# Editing an antibody Fv against SdhE

The target was the FAD assembly factor SdhE from an Alphaproteobacteria bacterium. The site lay mainly in its C-terminal half, across helices and the loop joining them.

Target sequence: MTANDRPDLERRRKRLRYGSWHRGMREVDLVLGRFADAHLDGFGERELDQFERILAHGDPDLYAWICGRQPLPAELDNDVMELIMNFKFAVHGTENK

Starting Fv: VH: EVQLVESGGGLVQPGGSLRLSCAASGFNIRIYAVHWVRQAPGKGLEWVGWILGSVGETNYADSVKGRFTISADTSKNTAYLQMNSLRAEDTAVYYCARMRSYPPSPGSSEEKSSYWGQGTLVTVSS VL: DIQMTQSPSSLSASVGDRVTITCRASQDINYTLAWYQQKPGKAPKLLIYSAYILLSGVPSRFSGSGSGTDFTLTISSLQPEDFATYYCQQWGKLPTTFGQGTKVEIK

Predicted starting complex, target first:
Amino acid sequence: MTANDRPDLERRRKRLRYGSWHRGMREVDLVLGRFADAHLDGFGERELDQFERILAHGDPDLYAWICGRQPLPAELDNDVMELIMNFKFAVHGTENK
Amino acid sequence: EVQLVESGGGLVQPGGSLRLSCAASGFNIRIYAVHWVRQAPGKGLEWVGWILGSVGETNYADSVKGRFTISADTSKNTAYLQMNSLRAEDTAVYYCARMRSYPPSPGSSEEKSSYWGQGTLVTVSS
Amino acid sequence: DIQMTQSPSSLSASVGDRVTITCRASQDINYTLAWYQQKPGKAPKLLIYSAYILLSGVPSRFSGSGSGTDFTLTISSLQPEDFATYYCQQWGKLPTTFGQGTKVEIK
């Protein structure tokens, strides 16, 4: 049985994908929205929990962490955050401003 | 314990090919990018390229584009560097490494934030 | 590509000396700069990340500073185990690039 056979996970992925695209800060929307499009279909409950924990933070904090301006808090040092941090190079190029 | 072990180095003639392996343990190469870095004898460090195993995305230094290919077998937790059309200037110790692209968590050790293999020597000569 | 230039290429110093190594980026890289130590026959070891974040387990005599294009690694009181080659690395843009290295020799 694949993750795509579980309607509760598929509904959760749709909700989190929508939230990722509709944050309000353009730079964060582009990283997280494109990340969600690329990865969420492959996420199980653990990864979705980690992603939702990340999305619970405000855009200025997320931007500072994603662009590396501030150290990542310990509670967000997880596998999904690692994927996001590497994904930013695929989407935006590599400038941190 | 995080470990990376390179293998497959050796002597090869110019124009030849060689495949290096990077066996990873203690982390999932589907999640963490694996980088290849080389160091010619008596010289500095030169980044070769990287792969993110979850999506298969790669990037390469200009000096090796078109000649080198990085791949991964996530079921074996192993990355590969296929080197074709080798030149004398490709002679180096080749490292694979896990590097962070962001500041580590407070209290992290350097071992948690950057892990390197011991390297494998590739010698390209007639 | 972003070129990283280190100064000096080499230096000799006595135990207890303050040592300063500089690294200049050809473009603004904000703070996306790491410092590595490499001893002969060994793989590089990360000391400092994001220009000034000292990793746990790295002796407190090491420090980093700078942002933008100019960065400094300082060893406040040089110890015999600190002879090594030091590299800066920018990680803000692919391809990630290293400085040419600074060899520190103990008198």

No binder described here was made or assayed, and all structures and binding effects were computed. H: and L: mark the binder's heavy and light chains, each numbered sequentially, and target residues have no prefix.

In the starting model, CDR-H3 reached from the Gly68–Asp77 loop to the helix bearing Glu82 and Phe89. CDR-H1, CDR-H2 and CDR-L3 met that helix, while CDR-L1 and CDR-L2 met the loop. Each mutant was built from and compared with the best design so far, called the reference.

## Mutant 1

Following edits that put glycine in place of H:Pro104 and tyrosine in place of L:Asn30, the complex showed improved predicted binding. The CDR-L1 asparagine had only grazed Arg69, whereas the tyrosine lay against Gly68 and Arg69 and hydrogen-bonded to the latter. H:Gly104, like the proline, hardly touched Pro71 and Leu72. Elsewhere, H:Lys112 gained contact with Asp77 and H:Ile31 lost contact with Leu83. The tyrosine's longer reach was a plausible cause, although neither edit was isolated. Both were carried forward.

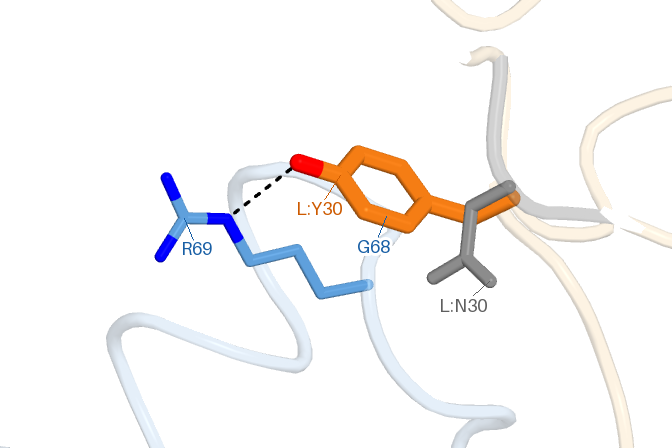
Tyrosine (orange) in place of L:Asn30 (gray), with target Gly68 and Arg69 (blue) and the old binder overlaid on the new pose. Dashes in these pictures mark polar contacts in a single prediction; a bond that most other predictions lack is treated as absent in the text.

## Mutant 2

The mutant with leucine in place of H:Tyr32 and arginine in place of H:Ser105 was set against the reference, and its predicted binding was inferior. The tyrosine had hydrogen-bonded to Asp79 and rested on Glu82, and the serine had bonded to the Leu72 backbone. The mutant could not be placed reliably, so any cost of losing these hydroxyl groups remained an inference. Neither edit was kept.

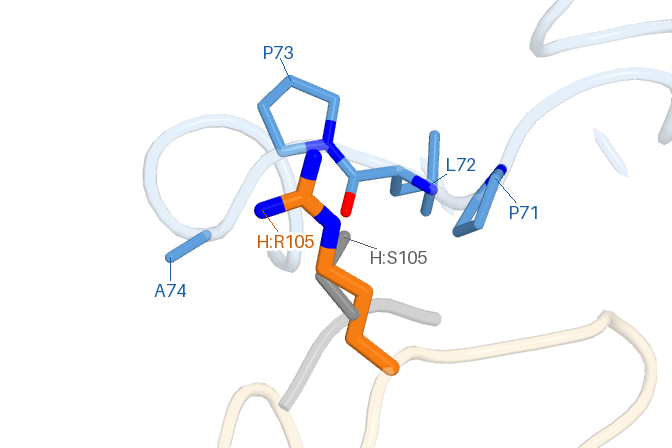
Arginine in place of H:Ser105, with target Pro71 to Ala74.

## Mutant 3

Valine in place of H:Ile31, together with glutamine in place of H:Arg100, was predicted to be highly unfavorable for binding. The isoleucine had packed against Asp79 and Glu82, and the arginine had formed a salt bridge with Asp77. Valine is shorter and glutamine is uncharged, so either could have weakened these contacts, but no dependable structure emerged. The reference stood.

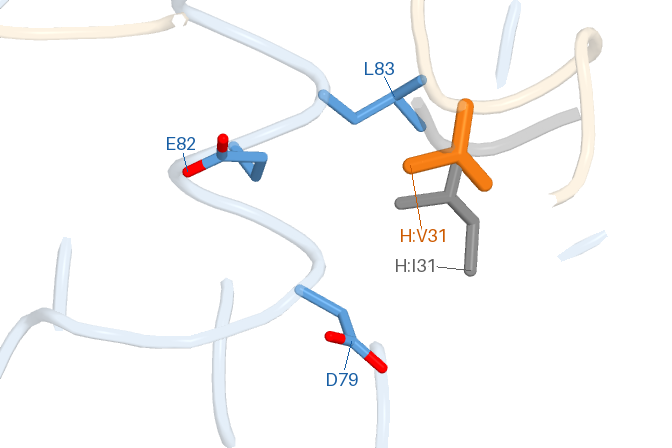
Valine in place of H:Ile31, with target Asp79, Glu82 and Leu83.

## Mutant 4

With tyrosine in place of H:Ser54, the binder was predicted to bind more weakly. This CDR-H2 serine had made only glancing contact with His39 and Leu83. There may have been too little room for an aromatic ring, though the pose was too uncertain to show a clash. The edit was dropped.

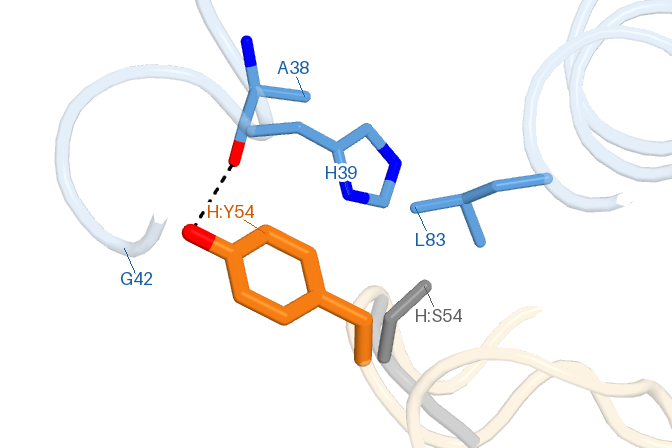
Tyrosine in place of H:Ser54, with target Ala38, His39, Gly42 and Leu83.

## Mutant 5

After lysine was put in place of H:Ile31 and histidine in place of L:Lys93, the complex showed greatly impaired predicted binding. The isoleucine had lain against Asp79 and Glu82, its backbone bonded to Asn86, while the CDR-L3 lysine had merely brushed Phe89 and Asn96. No trustworthy pose resulted. Taken with mutant 3, this suggested that isoleucine's nonpolar bulk suited the position despite its acidic neighbors, although both mutants carried a second edit. The pair was discarded.

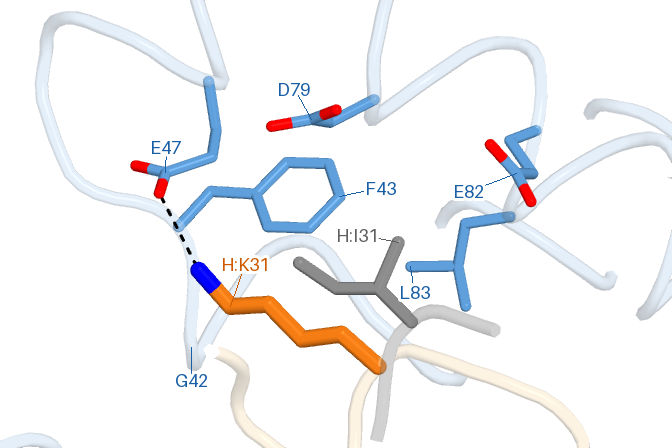
Lysine in place of H:Ile31, with target residues including Asp79, Glu82 and Leu83.

## Mutant 6

The mutant with glutamate in place of H:Pro103 and lysine in place of L:Leu94 was compared with the reference, and its computed binding was far inferior. The proline had packed against Gly68 and Pro71 and shared a backbone hydrogen bond with Leu72, and the leucine had rested on Phe89. Introducing charge at two largely nonpolar contacts was a likely cause, but the model did not settle on a pose. Neither edit was retained.

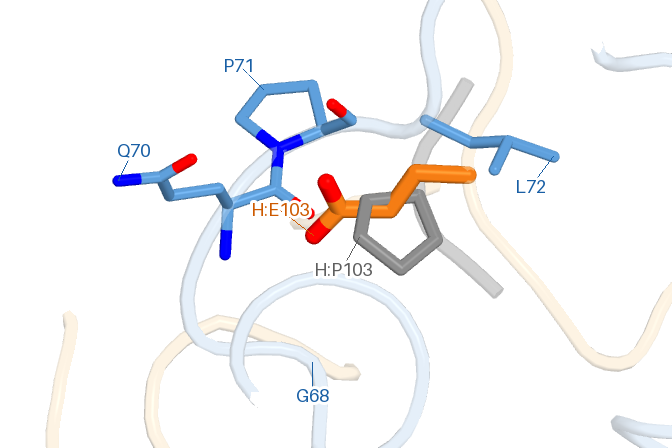
Glutamate in place of H:Pro103, with target Gly68, Gln70, Pro71 and Leu72.

## Mutant 7

Glutamate in place of H:Pro103, now with aspartate in place of H:Ser109, was strongly unfavorable for predicted binding. The proline ring that had fitted against Gly68 and Pro71 was again removed. The serine had sat close to Asp77, which could repel a new carboxylate. Without a reliable structure both explanations stayed tentative, and the reference was unchanged.

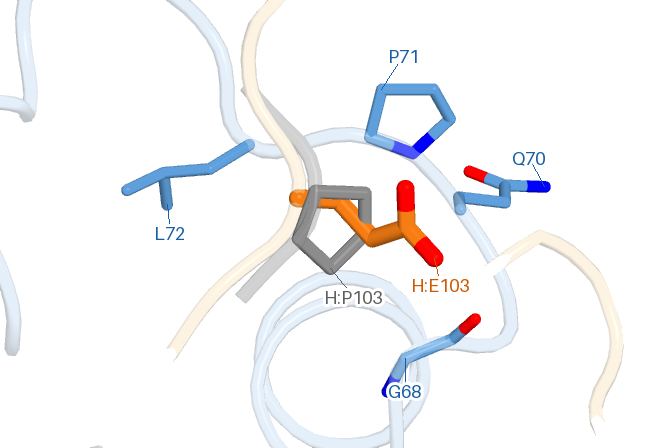
Glutamate in place of H:Pro103, shown with target Gly68 and Gln70 to Leu72.

## Mutant 8

With tyrosine in place of H:Arg100 and serine in place of H:Pro103, the binder was expected to bind much more weakly. The edits removed both the charge that had paired with Asp77 and the ring that had met Gly68 and Pro71, and the resulting pose was uncertain. Every mutant lacking H:Pro103 had fared much worse, which implicated the proline without isolating it. Both edits were set aside.

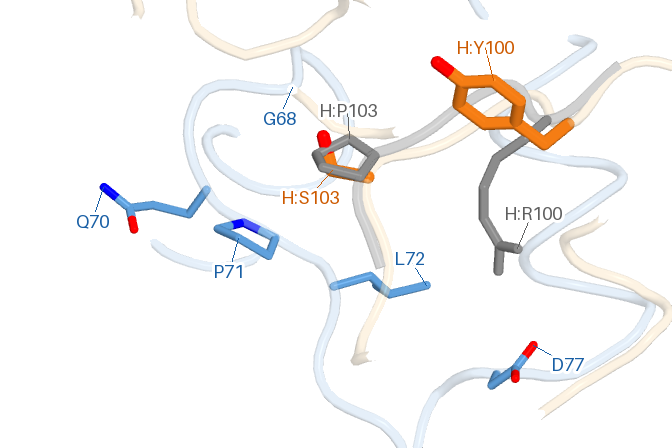
Serine in place of H:Pro103 and tyrosine in place of H:Arg100, with target Gly68, Pro71, Leu72 and Asp77.

## Mutant 9

Following edits that put alanine in place of H:Glu57 and arginine in place of H:Lys112, the complex showed greatly improved predicted binding. The CDR-H3 lysine had formed a salt bridge with Asp79 and a hydrogen bond to the Asn78 backbone. Arginine gave up that hydrogen bond but bridged both Asp77 and Asp79, as its broad guanidinium group allows. In CDR-H2, alanine kept the contact with Ala90, while H:Ser54 gained a hydrogen bond to His39 and H:Val55 came to rest on Phe87. Better charge pairing, a closer CDR-H2 fit, or both could explain the gain. This mutant became the reference.

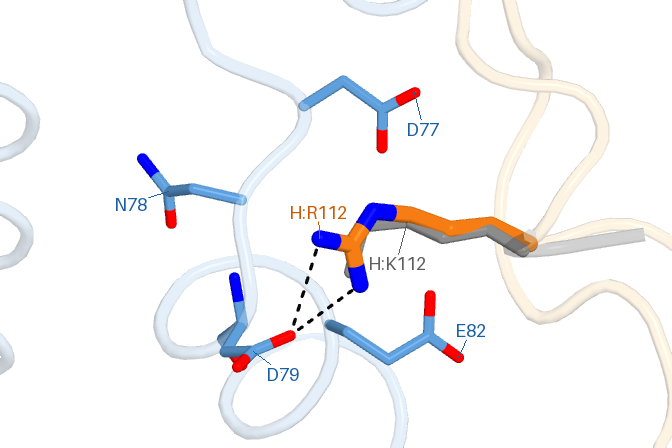
Arginine in place of H:Lys112, with target Asp77, Asn78, Asp79 and Glu82.

## Mutant 10

The mutant with proline in place of H:Ser105 and isoleucine in place of L:Leu94 was set against the reference, and its modelled binding was inferior. Proline, which has neither a hydroxyl nor a backbone NH, traded the hydrogen bonds with Leu72 for contact with Ala74. Isoleucine met Phe89 as leucine had. H:Ser101 gained a bond to Asn86 but no longer packed against Met85, H:Ser109 lost its backbone bond to Asp77, and H:Arg112 left Asn78. CDR-H3 may have been less well seated, but the effects of the edits could not be separated. Neither was kept.

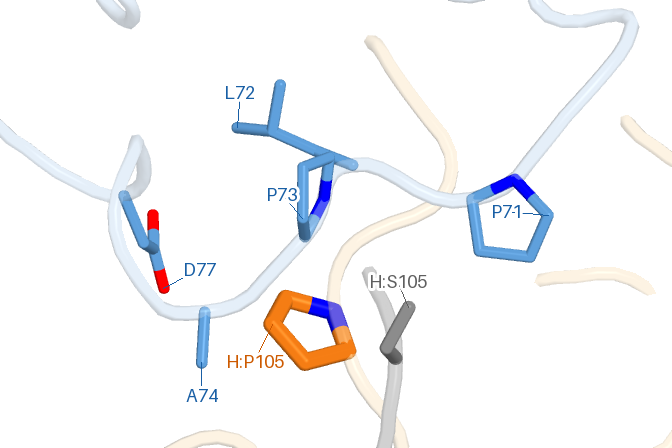
Proline in place of H:Ser105, with target Pro71 to Ala74 and Asp77.

## Mutant 11

Glycine in place of H:Ala33, with isoleucine in place of H:Val34, was roughly neutral for predicted binding. Without the alanine methyl group, packing against Asn86 dwindled to a light touch, and neither valine nor isoleucine at the next CDR-H1 position made steady target contact. H:Arg112 gained contact with Glu82, perhaps offsetting the small loss. The reference was retained.

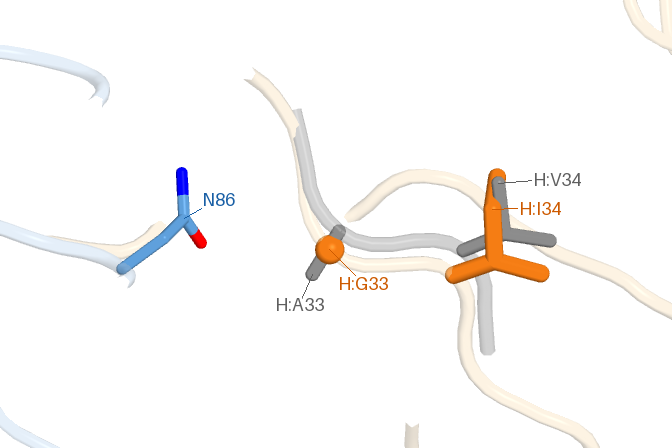
Glycine in place of H:Ala33 and isoleucine in place of H:Val34, with target Asn86.

## Mutant 12

With glycine in place of L:Trp91, the binder was predicted to bind more strongly. This CDR-L3 position scarcely touched Phe89 before or after, so its own contacts did not explain the gain. H:Ser101, however, exchanged a hydrogen bond to Glu82 and packing against Met85 for a bond to the Met85 backbone and packing against Phe89. Removing the bulky indole may have let CDR-H3 settle differently on the helix. The edit was carried forward.

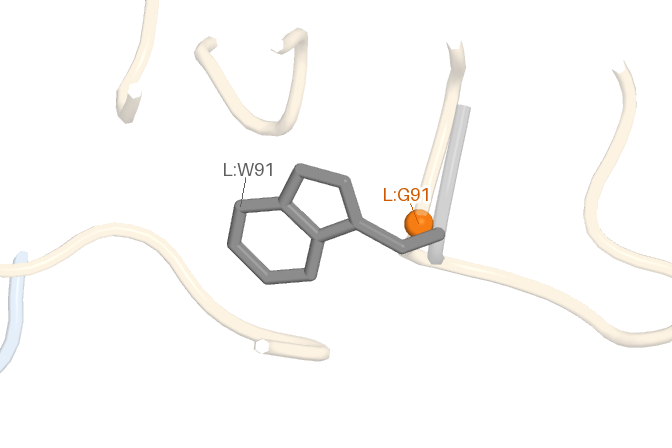
Glycine in place of L:Trp91, with no target residue near enough to be drawn.

## Mutant 13

After proline was put in place of H:Ser101, the complex showed severely impaired predicted binding. The serine had hydrogen-bonded to the Met85 backbone, bonded through its own backbone to Lys88, and touched Phe89. Proline held no steady target contact. H:Pro103 also lost its backbone bond with Leu72 and H:Ala33 left Asn86, although H:Tyr32 gained a bond to Asp79. In this sequence, the rigid ring appeared to displace the loop. The edit was not kept.

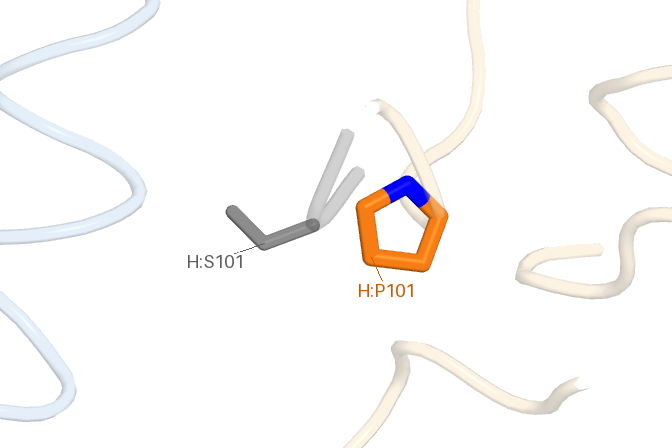
Proline in place of H:Ser101, with the old binder overlaid on the new pose and no target residue near enough to be drawn.

## Mutant 14

The mutant with proline in place of H:Ser101 and isoleucine in place of H:Gly104 was compared with the reference, and its predicted binding was about the same. Here the proline packed against Met85 and Phe89 and kept the backbone bond to Lys88, while H:Ser109 lost its bond to Asp77. Isoleucine, like glycine, only skimmed Pro71 and Leu72. As the sole difference from mutant 13, it evidently compensated for the proline, probably by altering the shape of the loop. The reference stood.

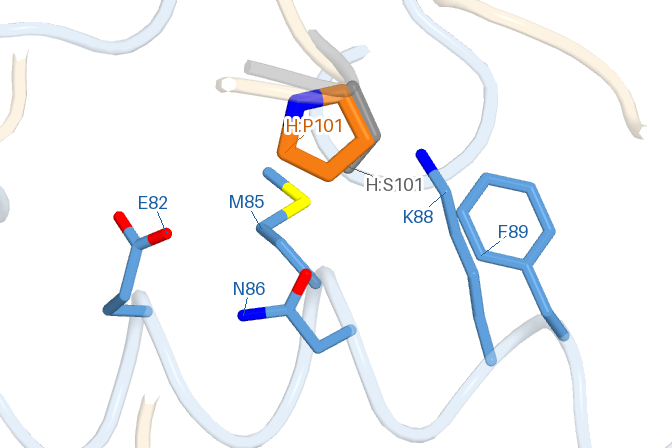
Proline in place of H:Ser101, with target Glu82, Met85, Asn86, Lys88 and Phe89.

## Mutant 15

Proline in place of H:Ser105, on its own, was essentially neutral for computed binding. The hydrogen bond to the Leu72 backbone gave way to packing against Pro73 and Ala74, and the bonds from H:Ser101 to Met85 and H:Ser109 to Asp77 were lost. Nonpolar contact may have balanced these losses. The decline in mutant 10 might therefore have come from L:Ile94, although that mutant also still had L:Trp91. The proline was not adopted.

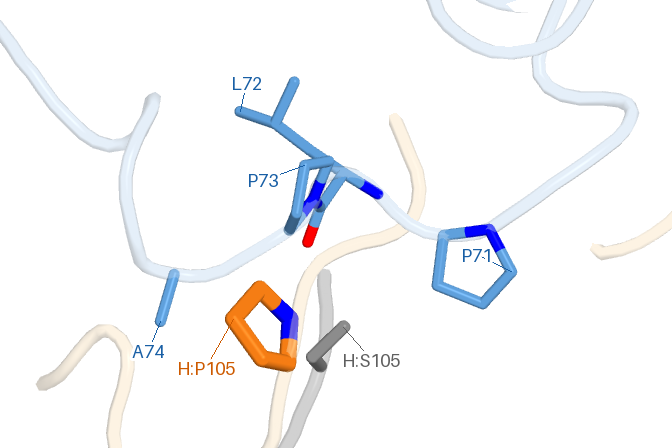
Proline in place of H:Ser105, with target Pro71, Leu72, Pro73 and Ala74.

## Mutant 16

With proline in place of H:Ser105 and phenylalanine in place of H:Ser114, the binder was predicted to bind about as strongly as before. Proline again gave up the bond to Leu72, this time lying against Ala74 and Asp77, and H:Ser109 lost its backbone bond to Asp77. At the base of CDR-H3, neither the serine nor the phenylalanine engaged the target steadily, which may explain why the added ring made little difference. Neither edit was kept.

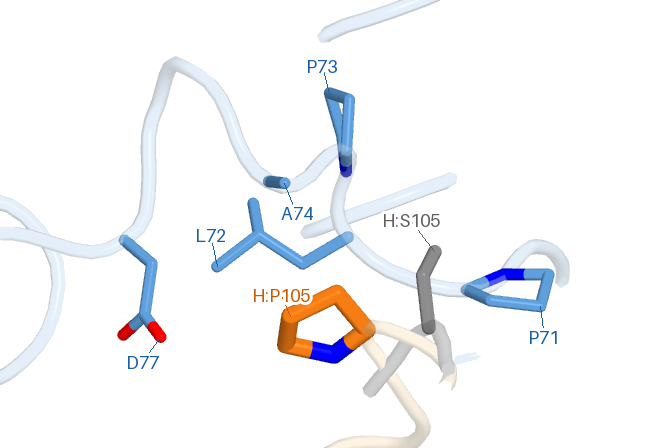
Proline in place of H:Ser105, shown with target Pro71 to Ala74 and Asp77.

## The final design and the target's preferences

Mutant 12 was the best design, with far better predicted binding than the start. It carried H:Ala57, H:Gly104, H:Arg112, L:Tyr30 and L:Gly91.

Final Fv: VH: EVQLVESGGGLVQPGGSLRLSCAASGFNIRIYAVHWVRQAPGKGLEWVGWILGSVGATNYADSVKGRFTISADTSKNTAYLQMNSLRAEDTAVYYCARMRSYPGSPGSSEERSSYWGQGTLVTVSS VL: DIQMTQSPSSLSASVGDRVTITCRASQDIYYTLAWYQQKPGKAPKLLIYSAYILLSGVPSRFSGSGSGTDFTLTISSLQPEDFATYYCQQGGKLPTTFGQGTKVEIK

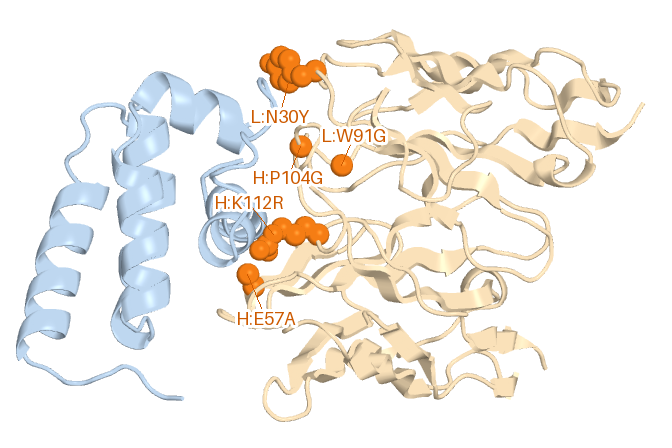
The final complex, with the target in pale blue, the binder in pale orange and side chains that differ from the start as orange spheres.

Around the target's loop, the predictions favored an arginine, H:Arg112, to pair with Asp77 and Asp79, and a hydrogen-bonding aromatic, L:Tyr30, against Gly68 and Arg69. The nonpolar ring of H:Pro103 fitted Gly68 and Pro71, and H:Tyr102, never edited, spanned Leu72, Glu82 and Met85.

Along the helix, they favored nonpolar side chains: H:Ile31, H:Leu52 and H:Val55 around Leu83 and Phe87, H:Trp50 and L:Leu94 on Phe89, and the small H:Ala57 on Ala90. H:Ser54 and H:Ser101 supplied compact hydrogen-bonding groups, and L:Gly91 was preferred to tryptophan.

The predictions argued against charge in place of H:Pro103, H:Ile31 or L:Leu94, and against replacing H:Arg100, although its salt bridge was absent from the final model. Those cautions, like the support for H:Arg112, H:Ala57 and L:Tyr30, rested on paired edits. Single edits disfavored tyrosine in place of H:Ser54, and proline in place of H:Ser101 while H:Gly104 remained.